# Mutating a minibinder against a bacterial helix-turn-helix protein

The target is a bacterial helix-turn-helix domain-containing protein, or possibly one domain of it.

Target sequence: MVLYISTPELLKRYGVTKGTLINWRNKKDFPEPVIKAHGRSSSRYGIKAVDAWERDNGLLESLEIQPLISKRS

The starting binder, a helical design of 90 residues: SSEEEYNKLYNALQEFIKENLKDDFEKVKKIDPNLGKLIIGGIIEEIESDKEALEMVDDLSKLNGYSEEDKKLLKSYAKKLFKKYEKIAQ

Predicted complex (target, then binder):
């Protein structure tokens, strides 16, 4: 089963704005959403891609947050 | 499909730019070559109000060091695109 994380969840997780996340997609190779928002539906991102990006960019350490993917389920 | 609906809205905004905002779009490309397209995507995907459109520009400007003159242009551009988006999306 593919797990998703939404834009509002990412904003809360990182403590950033929509503009910052948009900038990360443009300048920092933040993953593209797997389901793009339209209407009332927010964009949803693949958990695996976001987890990889977080690790590659040192966010777990710099923000002191828990990884999205545990090595044990 | 949602991808088809997204592409339809994206293409409609691009057409609106070509017909009404051609000069503004060329100036926006000189600020940052991807910014015109990035703002379209942001509006469709995330932005729910005029206020949020302007806040997105504020954030982008701060993070990328755009001048006050460039920021004013980007706000005008984003606001015009959001107003068009409101009409075609609902």
């Amino acid at each position: 089963m593919v797990l998703y994380i939404s834009t509002p969840e990412l904003l809360k997780r990182y403590g950033v704005t929509k503009g910052t996340l948009i900038n990360w997609r443009n300048k920092k190779d933040f993953p593209e959403p797997v389901i793009k928002a339209h209407g009332r539906s927010s964009s949803r991102y693949g958990i695996k891609a976001v987890d990889a990006w977080e690790r590659d960019n040192g966010l777990l350490e710099s923000l002191e947050i828990q990884p999205l993917i545990s090595k044990r389920s | 499909s949602s991808e088809e609906e997204y592409n339809k809205l994206y293409n409609a905004l691009q057409e609106f730019i070509k017909e009404n905002l051609k000069d503004d779009f060329e100036k926006v490309k000189k600020i940052d070559p991807n910014l015109g397209k990035l703002i379209i995507g942001g509006i469709i995907e995330e932005i729910e109000s005029d206020k949020e459109a302007l806040e997105m520009v504020d954030d982008l400007s701060k993070l990328n060091g755009y001048s006050e003159e460039d920021k004013k242009l980007l706000k005008s551009y984003a606001k015009k695109l959001f107003k068009k988006y409101e009409k075609i999306a609902q």

The site centres on the target's helix from Lys18 to Lys27, with Thr7, Thr17 and a loop carrying Lys36, His38 and Ser43. It is rich in positively charged and polar side chains.

The structures and binding effects described here may be reasonable, but all are computed and none is measured. Each mutant is made from, and compared with, the best binder so far, called the incumbent.

## Serine 2 to asparagine, leucine 38 to glutamine

Q: The binder's Ser2 grazes the target's His38, and its Leu38 rests against the target's Ile22 and Asn26. What happens when they become asparagine and glutamine?

A: Predicted affinity falls, and the starting design stays. The mutant cannot be placed reliably on the target. Polar glutamine may suit Ile22 less well than leucine does, but either mutation could be responsible.

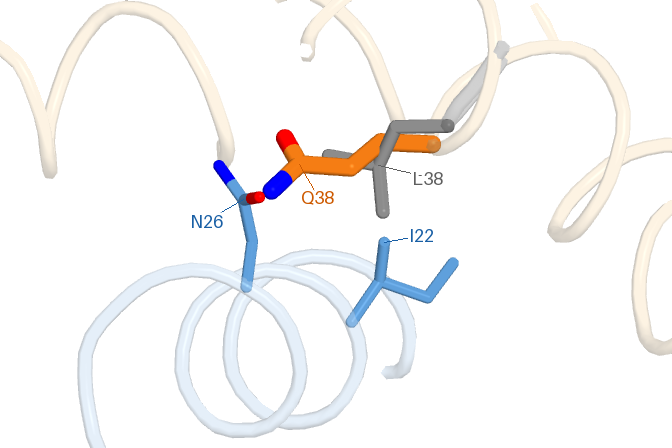
Leucine 38 to glutamine, overlaid on the incumbent's pose, with the old side chain gray, the new one orange and the target's Ile22 and Asn26 blue. The close-ups each come from a single predicted structure, whose polar contacts are dashed; only those that persist from model to model count as bonds in the text.

## Tyrosine 6 to glutamine, methionine 56 to phenylalanine

Q: Tyr6 lies against the target's Lys36, and Met56 against its Ile22. How do glutamine and phenylalanine fare in their places?

A: Predicted affinity falls sharply, and no dependable pose emerges. Losing the ring beside Lys36 could matter, as could replacing flexible methionine with a rigid ring. Neither mutation is kept.

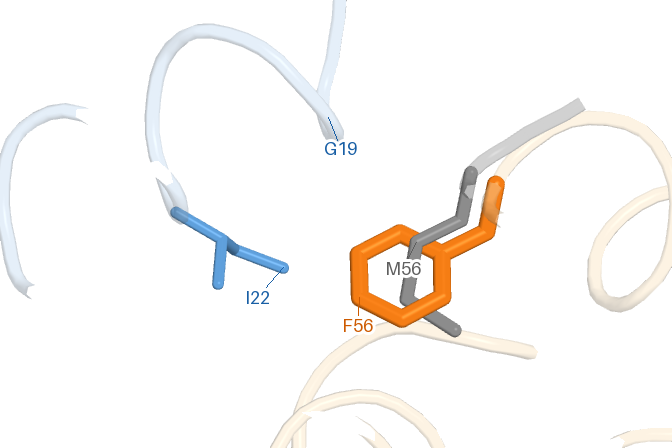
Methionine 56 to phenylalanine, beside the target's Gly19 and Ile22.

## Tyrosine 10 to phenylalanine, lysine 72 to glutamate

Q: Neither Tyr10 in the binder's first helix nor Lys72 in its fourth steadily touches the target. What comes of making them phenylalanine and glutamate?

A: Predicted affinity is essentially unchanged, so the incumbent remains. The new residues make no lasting contact either, which probably explains why even a charge reversal is tolerated.

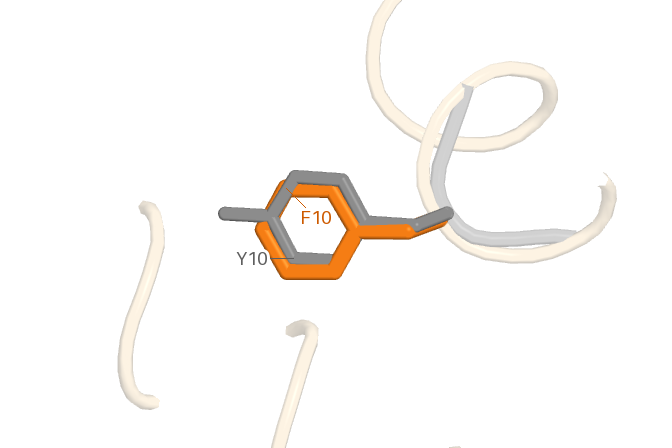
Tyrosine 10 to phenylalanine, with no target residue near enough to draw.

## Glutamate 5 to aspartate, glutamate 52 to serine

Q: Glu5 leans on the target's His38, while Glu52 forms a salt bridge with its Lys18. What if they shorten to aspartate and serine?

A: The pair is dropped because predicted affinity falls. The mutant's pose is uncertain. Serine cannot form the salt bridge, a plausible cost, though aspartate's shorter reach may also count.

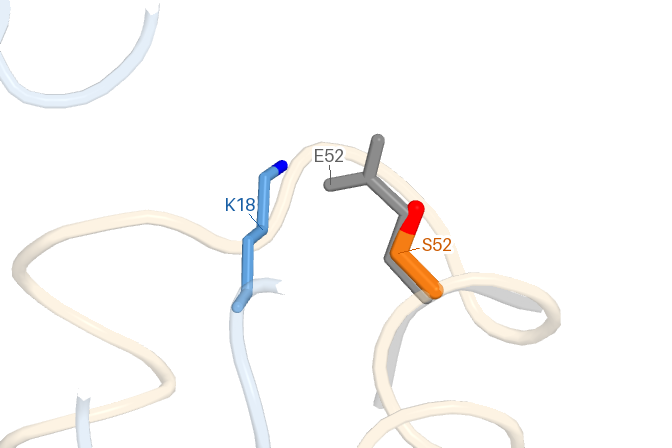
Glutamate 52 to serine, with the target's Lys18.

## Tyrosine 6 to aspartate, glutamate 46 to serine

Q: Tyr6 contacts the target's Lys36. Glu46, in the binder's second helix, nestles against the target's Thr7 and Lys18, hydrogen-bonding to Thr7 and, through its backbone, to Lys18. How does a mutant with Asp6 and Ser46 compare?

A: There is a large fall in predicted affinity, with no clear pose, and the incumbent stays. Serine is probably too short to reach Thr7, but the missing tyrosine ring may share the blame.

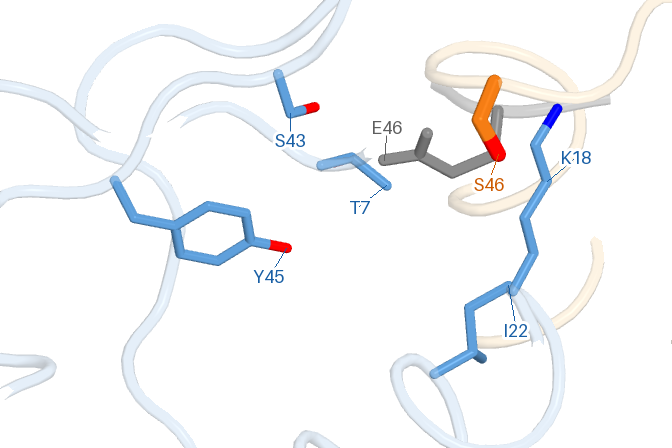
Glutamate 46 to serine, overlaid on the incumbent's pose near the target's Thr7, Lys18 and Ser43.

## Glutamate 46 to lysine

Q: What if Glu46 alone, with its bonds to the target's Thr7 and Lys18, becomes lysine?

A: Predicted affinity falls steeply, and the mutant is discarded. Its contacts cannot be determined, but lysine cannot accept a hydrogen bond as glutamate's side chain does, and its positive charge likely repels Lys18.

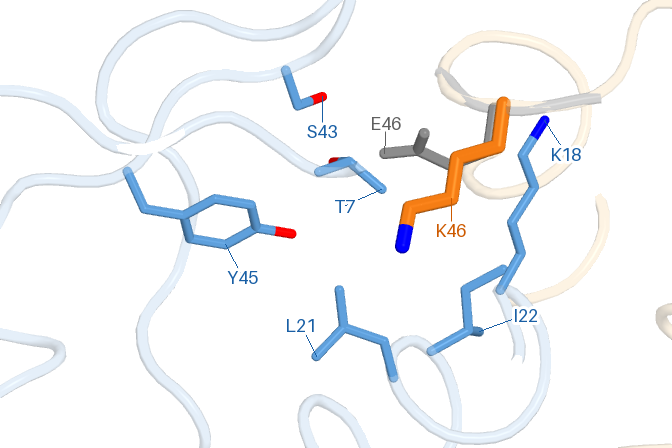
Glutamate 46 to lysine, overlaid on the incumbent's pose near the target's Thr7, Lys18 and Ser43.

## Leucine 63 to lysine

Q: Leu63, in the binder's third helix, sits against the target's Thr20 and Asn23. How does lysine do beside these polar residues?

A: This mutation brings a steep fall in predicted affinity and is not kept. No reliable structure shows why, though added positive charge may be unwelcome on an already basic surface.

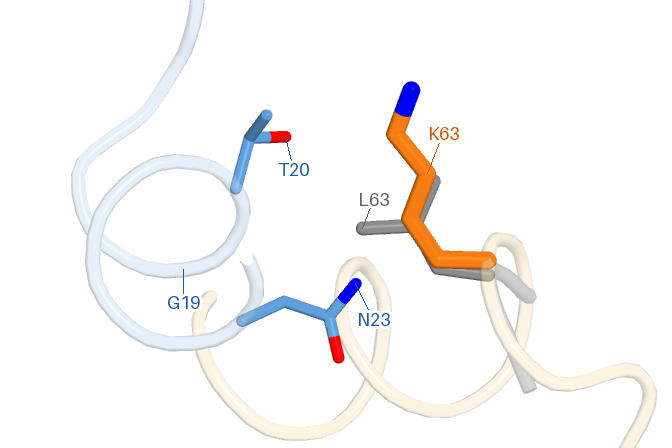
Leucine 63 to lysine, with the target's Gly19, Thr20 and Asn23.

## Aspartate 32 to tryptophan

Q: Asp32, in a binder loop, forms a salt bridge with the target's Lys27. What does tryptophan do here?

A: Predicted affinity falls far below the incumbent's, and the binding pose is unresolved. Tryptophan removes the negative charge and adds considerable bulk, either of which could explain the loss. Asp32 stays.

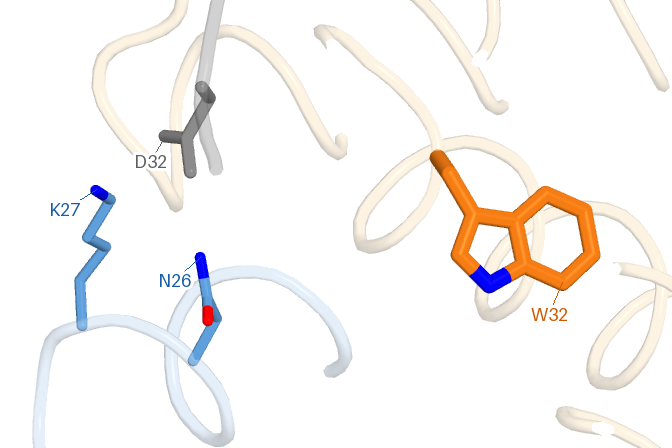
Aspartate 32 to tryptophan, overlaid on the incumbent's pose beside the target's Asn26 and Lys27.

## Leucine 60 to isoleucine, leucine 63 to aspartate

Q: Leu60 and Leu63 both touch the target's Asn23, and Leu63 also meets its Thr20. What follows when they become isoleucine and aspartate?

A: Predicted affinity rises, making this mutant the incumbent. Ile60 still touches Asn23, and Asp63 hydrogen-bonds to Thr20. Elsewhere, the binder's Asp32 gains a hydrogen bond to the target's Asn26, and its Glu46 to the backbone of the target's Ser43. Given lysine's result at position 63, an acidic hydrogen-bond acceptor plausibly suits that spot, although isoleucine's share cannot be separated.

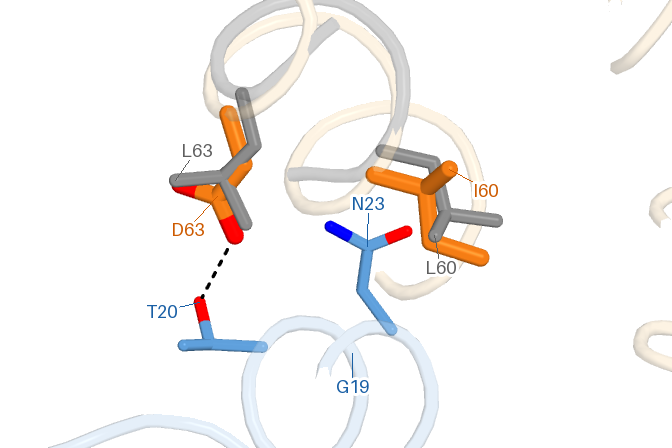
Leucine 60 to isoleucine and leucine 63 to aspartate, with the target's Gly19, Thr20 and Asn23.

## Glutamate 5 to isoleucine

Q: Glu5, in the binder's first helix, lies against the target's His38. What is the effect of isoleucine?

A: Predicted affinity rises sharply, and Ile5 is carried forward. It touches the same histidine, so no new partner explains the gain. A branched hydrocarbon may fit the ring better, and it avoids the cost of partly burying a charge.

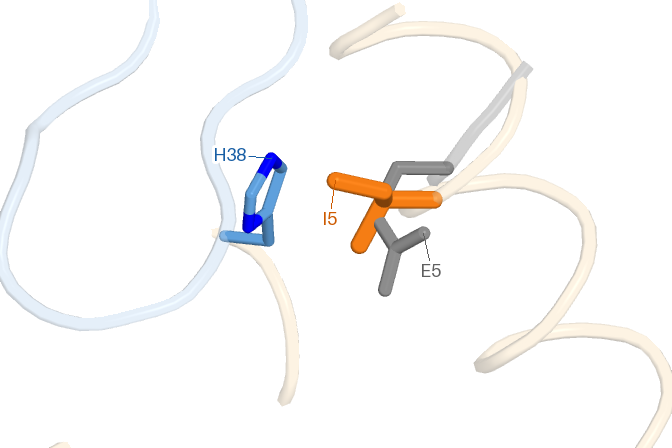
Glutamate 5 to isoleucine, beside the target's His38.

## Leucine 38 to glutamine

Q: The binder's Leu38 still rests on the target's Ile22 and Asn26. How does glutamine fare as the only mutation to this incumbent?

A: Predicted affinity falls, so leucine stays. Gln38 keeps the contact with Asn26 but loses Ile22, suggesting that this position needs a hydrophobic surface. The binder also loses Asn34's hydrogen bond to Asn26 and Ile60's contact with the target's Asn23.

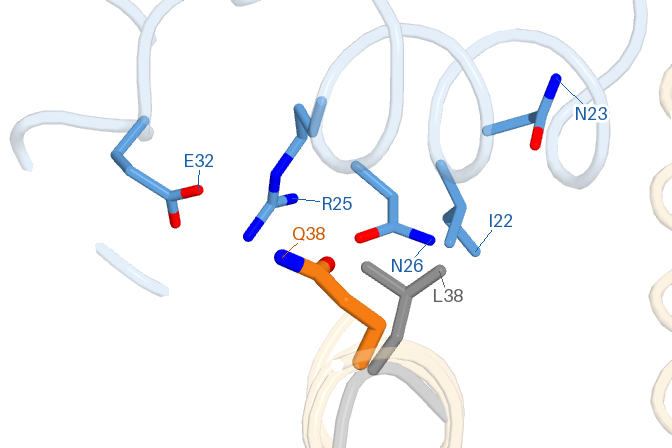
Leucine 38 to glutamine, with the target's Ile22, Arg25, Asn26 and Glu32.

## Aspartate 59 to asparagine, aspartate 63 to lysine

Q: Asp59 hydrogen-bonds to the target's Thr17 and touches its Gly19, while Asp63 hydrogen-bonds to its Thr20. What if they become asparagine and lysine?

A: A large fall in predicted affinity rules the mutant out, and it has no trustworthy pose. Removing both acids while adding a positive charge probably suits this basic site poorly. That agrees with the earlier Lys63 mutant, but leaves Asn59's own effect unknown.

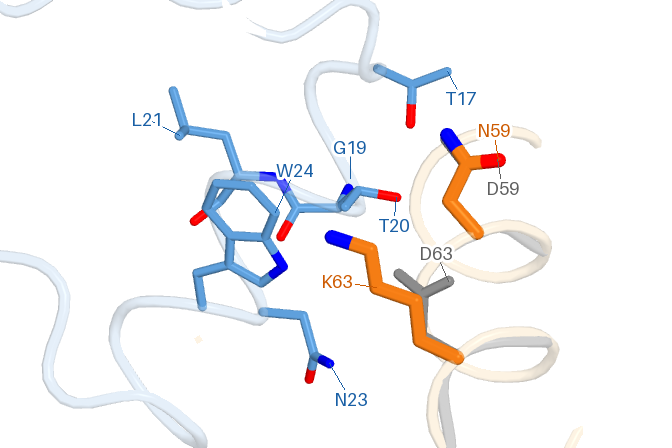
Aspartate 59 to asparagine and aspartate 63 to lysine, overlaid on the incumbent's pose near the target's Thr17, Gly19 and Thr20.

## Leucine 38 to tyrosine, glycine 41 to lysine

Q: In the binder's second helix, Leu38 meets the target's Ile22 and Asn26, while Gly41 has no consistent partner. How do tyrosine and lysine compare?

A: With both in place, predicted affinity rises, and the mutant becomes the incumbent. Tyr38 keeps leucine's contacts, reaches the target's Arg25 and hydrogen-bonds to its Glu32. Lys41 forms a salt bridge with that glutamate, despite lying near positive Arg25. Engaging Glu32 likely helps, though neither mutation is tested alone.

Elsewhere, the binder's Ile60 now touches the target's Gly19, its Asn34 loses the hydrogen bond to Asn26, and its Glu45 parts from the target's Lys36.

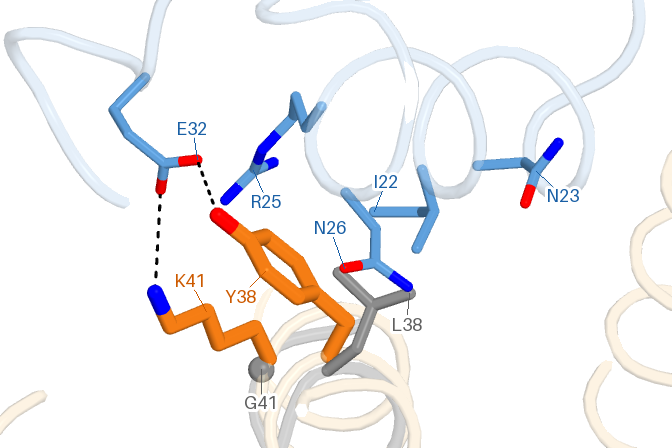
Leucine 38 to tyrosine and glycine 41 to lysine, with the target's Ile22, Arg25, Asn26 and Glu32.

## Glycine 42 to phenylalanine

Q: The binder's Gly42 only brushes the target's Ile22. What happens when phenylalanine takes that space?

A: Predicted affinity falls, and glycine is retained. Phe42 does contact the target's Lys18, Leu21, Ile22 and Arg25. However, the binder's Glu48 loses its salt bridge with the target's Arg40, and its Met56 leaves the target's Gly19. The ring may push the surrounding interface out of position, outweighing what it adds.

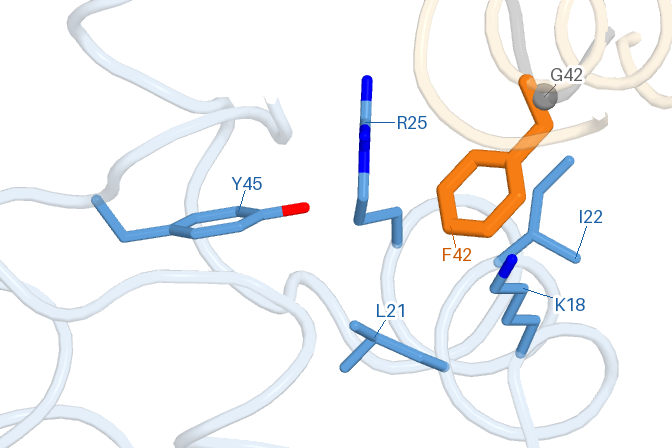
Glycine 42 to phenylalanine, with the target's Lys18, Leu21, Ile22 and Arg25.

## Glutamate 45 to arginine, glutamate 52 to asparagine

Q: Glu45 forms a salt bridge with the target's Arg25 and hydrogen-bonds to its Ser43, while Glu52 pairs with its Lys18. What do arginine and asparagine do instead?

A: Predicted affinity falls heavily, leaving the incumbent in place. The pose is unsettled, but neither salt bridge can survive these mutations, and Arg45 would probably repel Arg25.

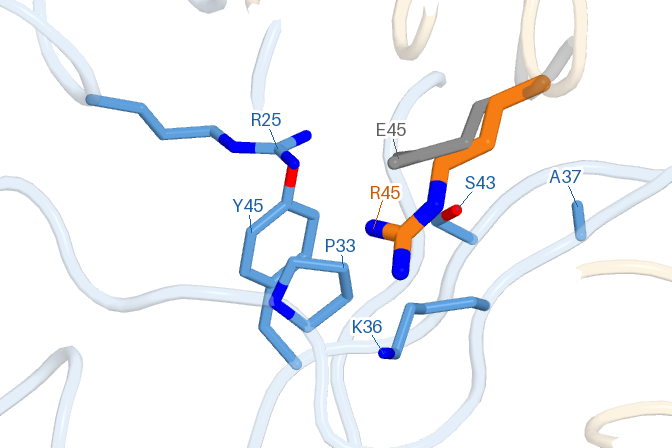
Glutamate 45 to arginine, overlaid on the incumbent's pose near the target's Arg25, Lys36 and Ser43.

## Asparagine 34 to aspartate, isoleucine 60 to valine

Q: Asn34, in a binder loop, skims the target's Asn26, and Ile60 touches the target's Gly19 and Asn23. What results from aspartate and valine?

A: Predicted affinity holds about level, and neither mutation is adopted. Asp34 remains marginal, Val60 touches only Asn23, and the binder's Glu48 loses its bridge to the target's Arg40. The contacts do not explain why these losses cost so little.

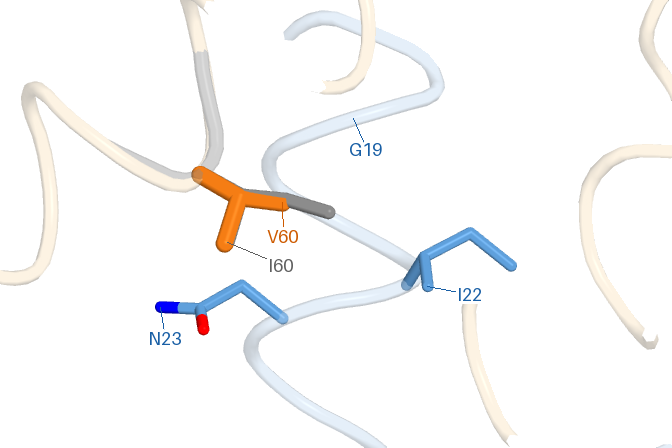
Isoleucine 60 to valine, with the target's Gly19, Ile22 and Asn23.

## What the target wants from a binder

The best design overall: SSEEIYNKLYNALQEFIKENLKDDFEKVKKIDPNLGKYIIKGIIEEIESDKEALEMVDDISKDNGYSEEDKKLLKSYAKKLFKKYEKIAQ

Its predicted affinity is far above the starting design's, and its interface is modelled with confidence. It carries glutamate 5 to isoleucine, leucine 38 to tyrosine, glycine 41 to lysine, leucine 60 to isoleucine and leucine 63 to aspartate.

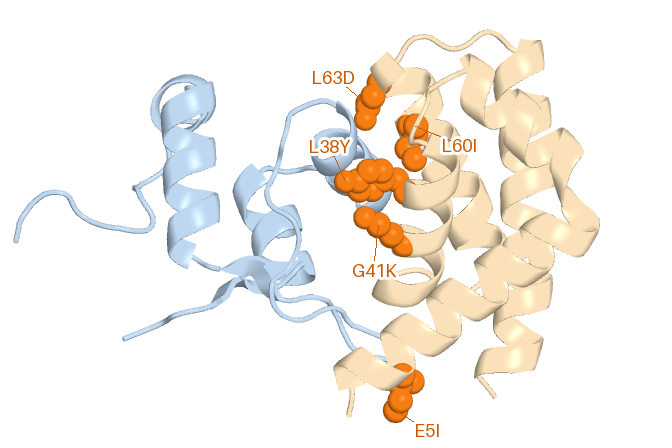
The final complex, with the target pale blue, the binder pale orange and the mutated side chains as orange spheres.

The predictions favor a largely acidic binding face. The binder's Asp32, Glu45, Glu48 and Glu52 pair with the target's Lys27, Arg25, Arg40 and Lys18, respectively. Its Glu46, Asp59 and Asp63 hydrogen-bond to the target's Thr7, Thr17 and Thr20. Of these acids, only Asp32 and Glu46 are tested by single mutations.

They also favor hydrophobic surface at binder position 5, against the target's His38, and at position 38, against its Ile22. Tyr38 and Lys41 together engage the target's Glu32, so a positive charge appears acceptable where it has an acidic partner.

The predictions argue against lysine at binder positions 46 and 63, tryptophan at 32, glutamine at 38 and a bulky ring at 42. Less directly, paired mutations suggest keeping Tyr6, Glu45 and Glu52.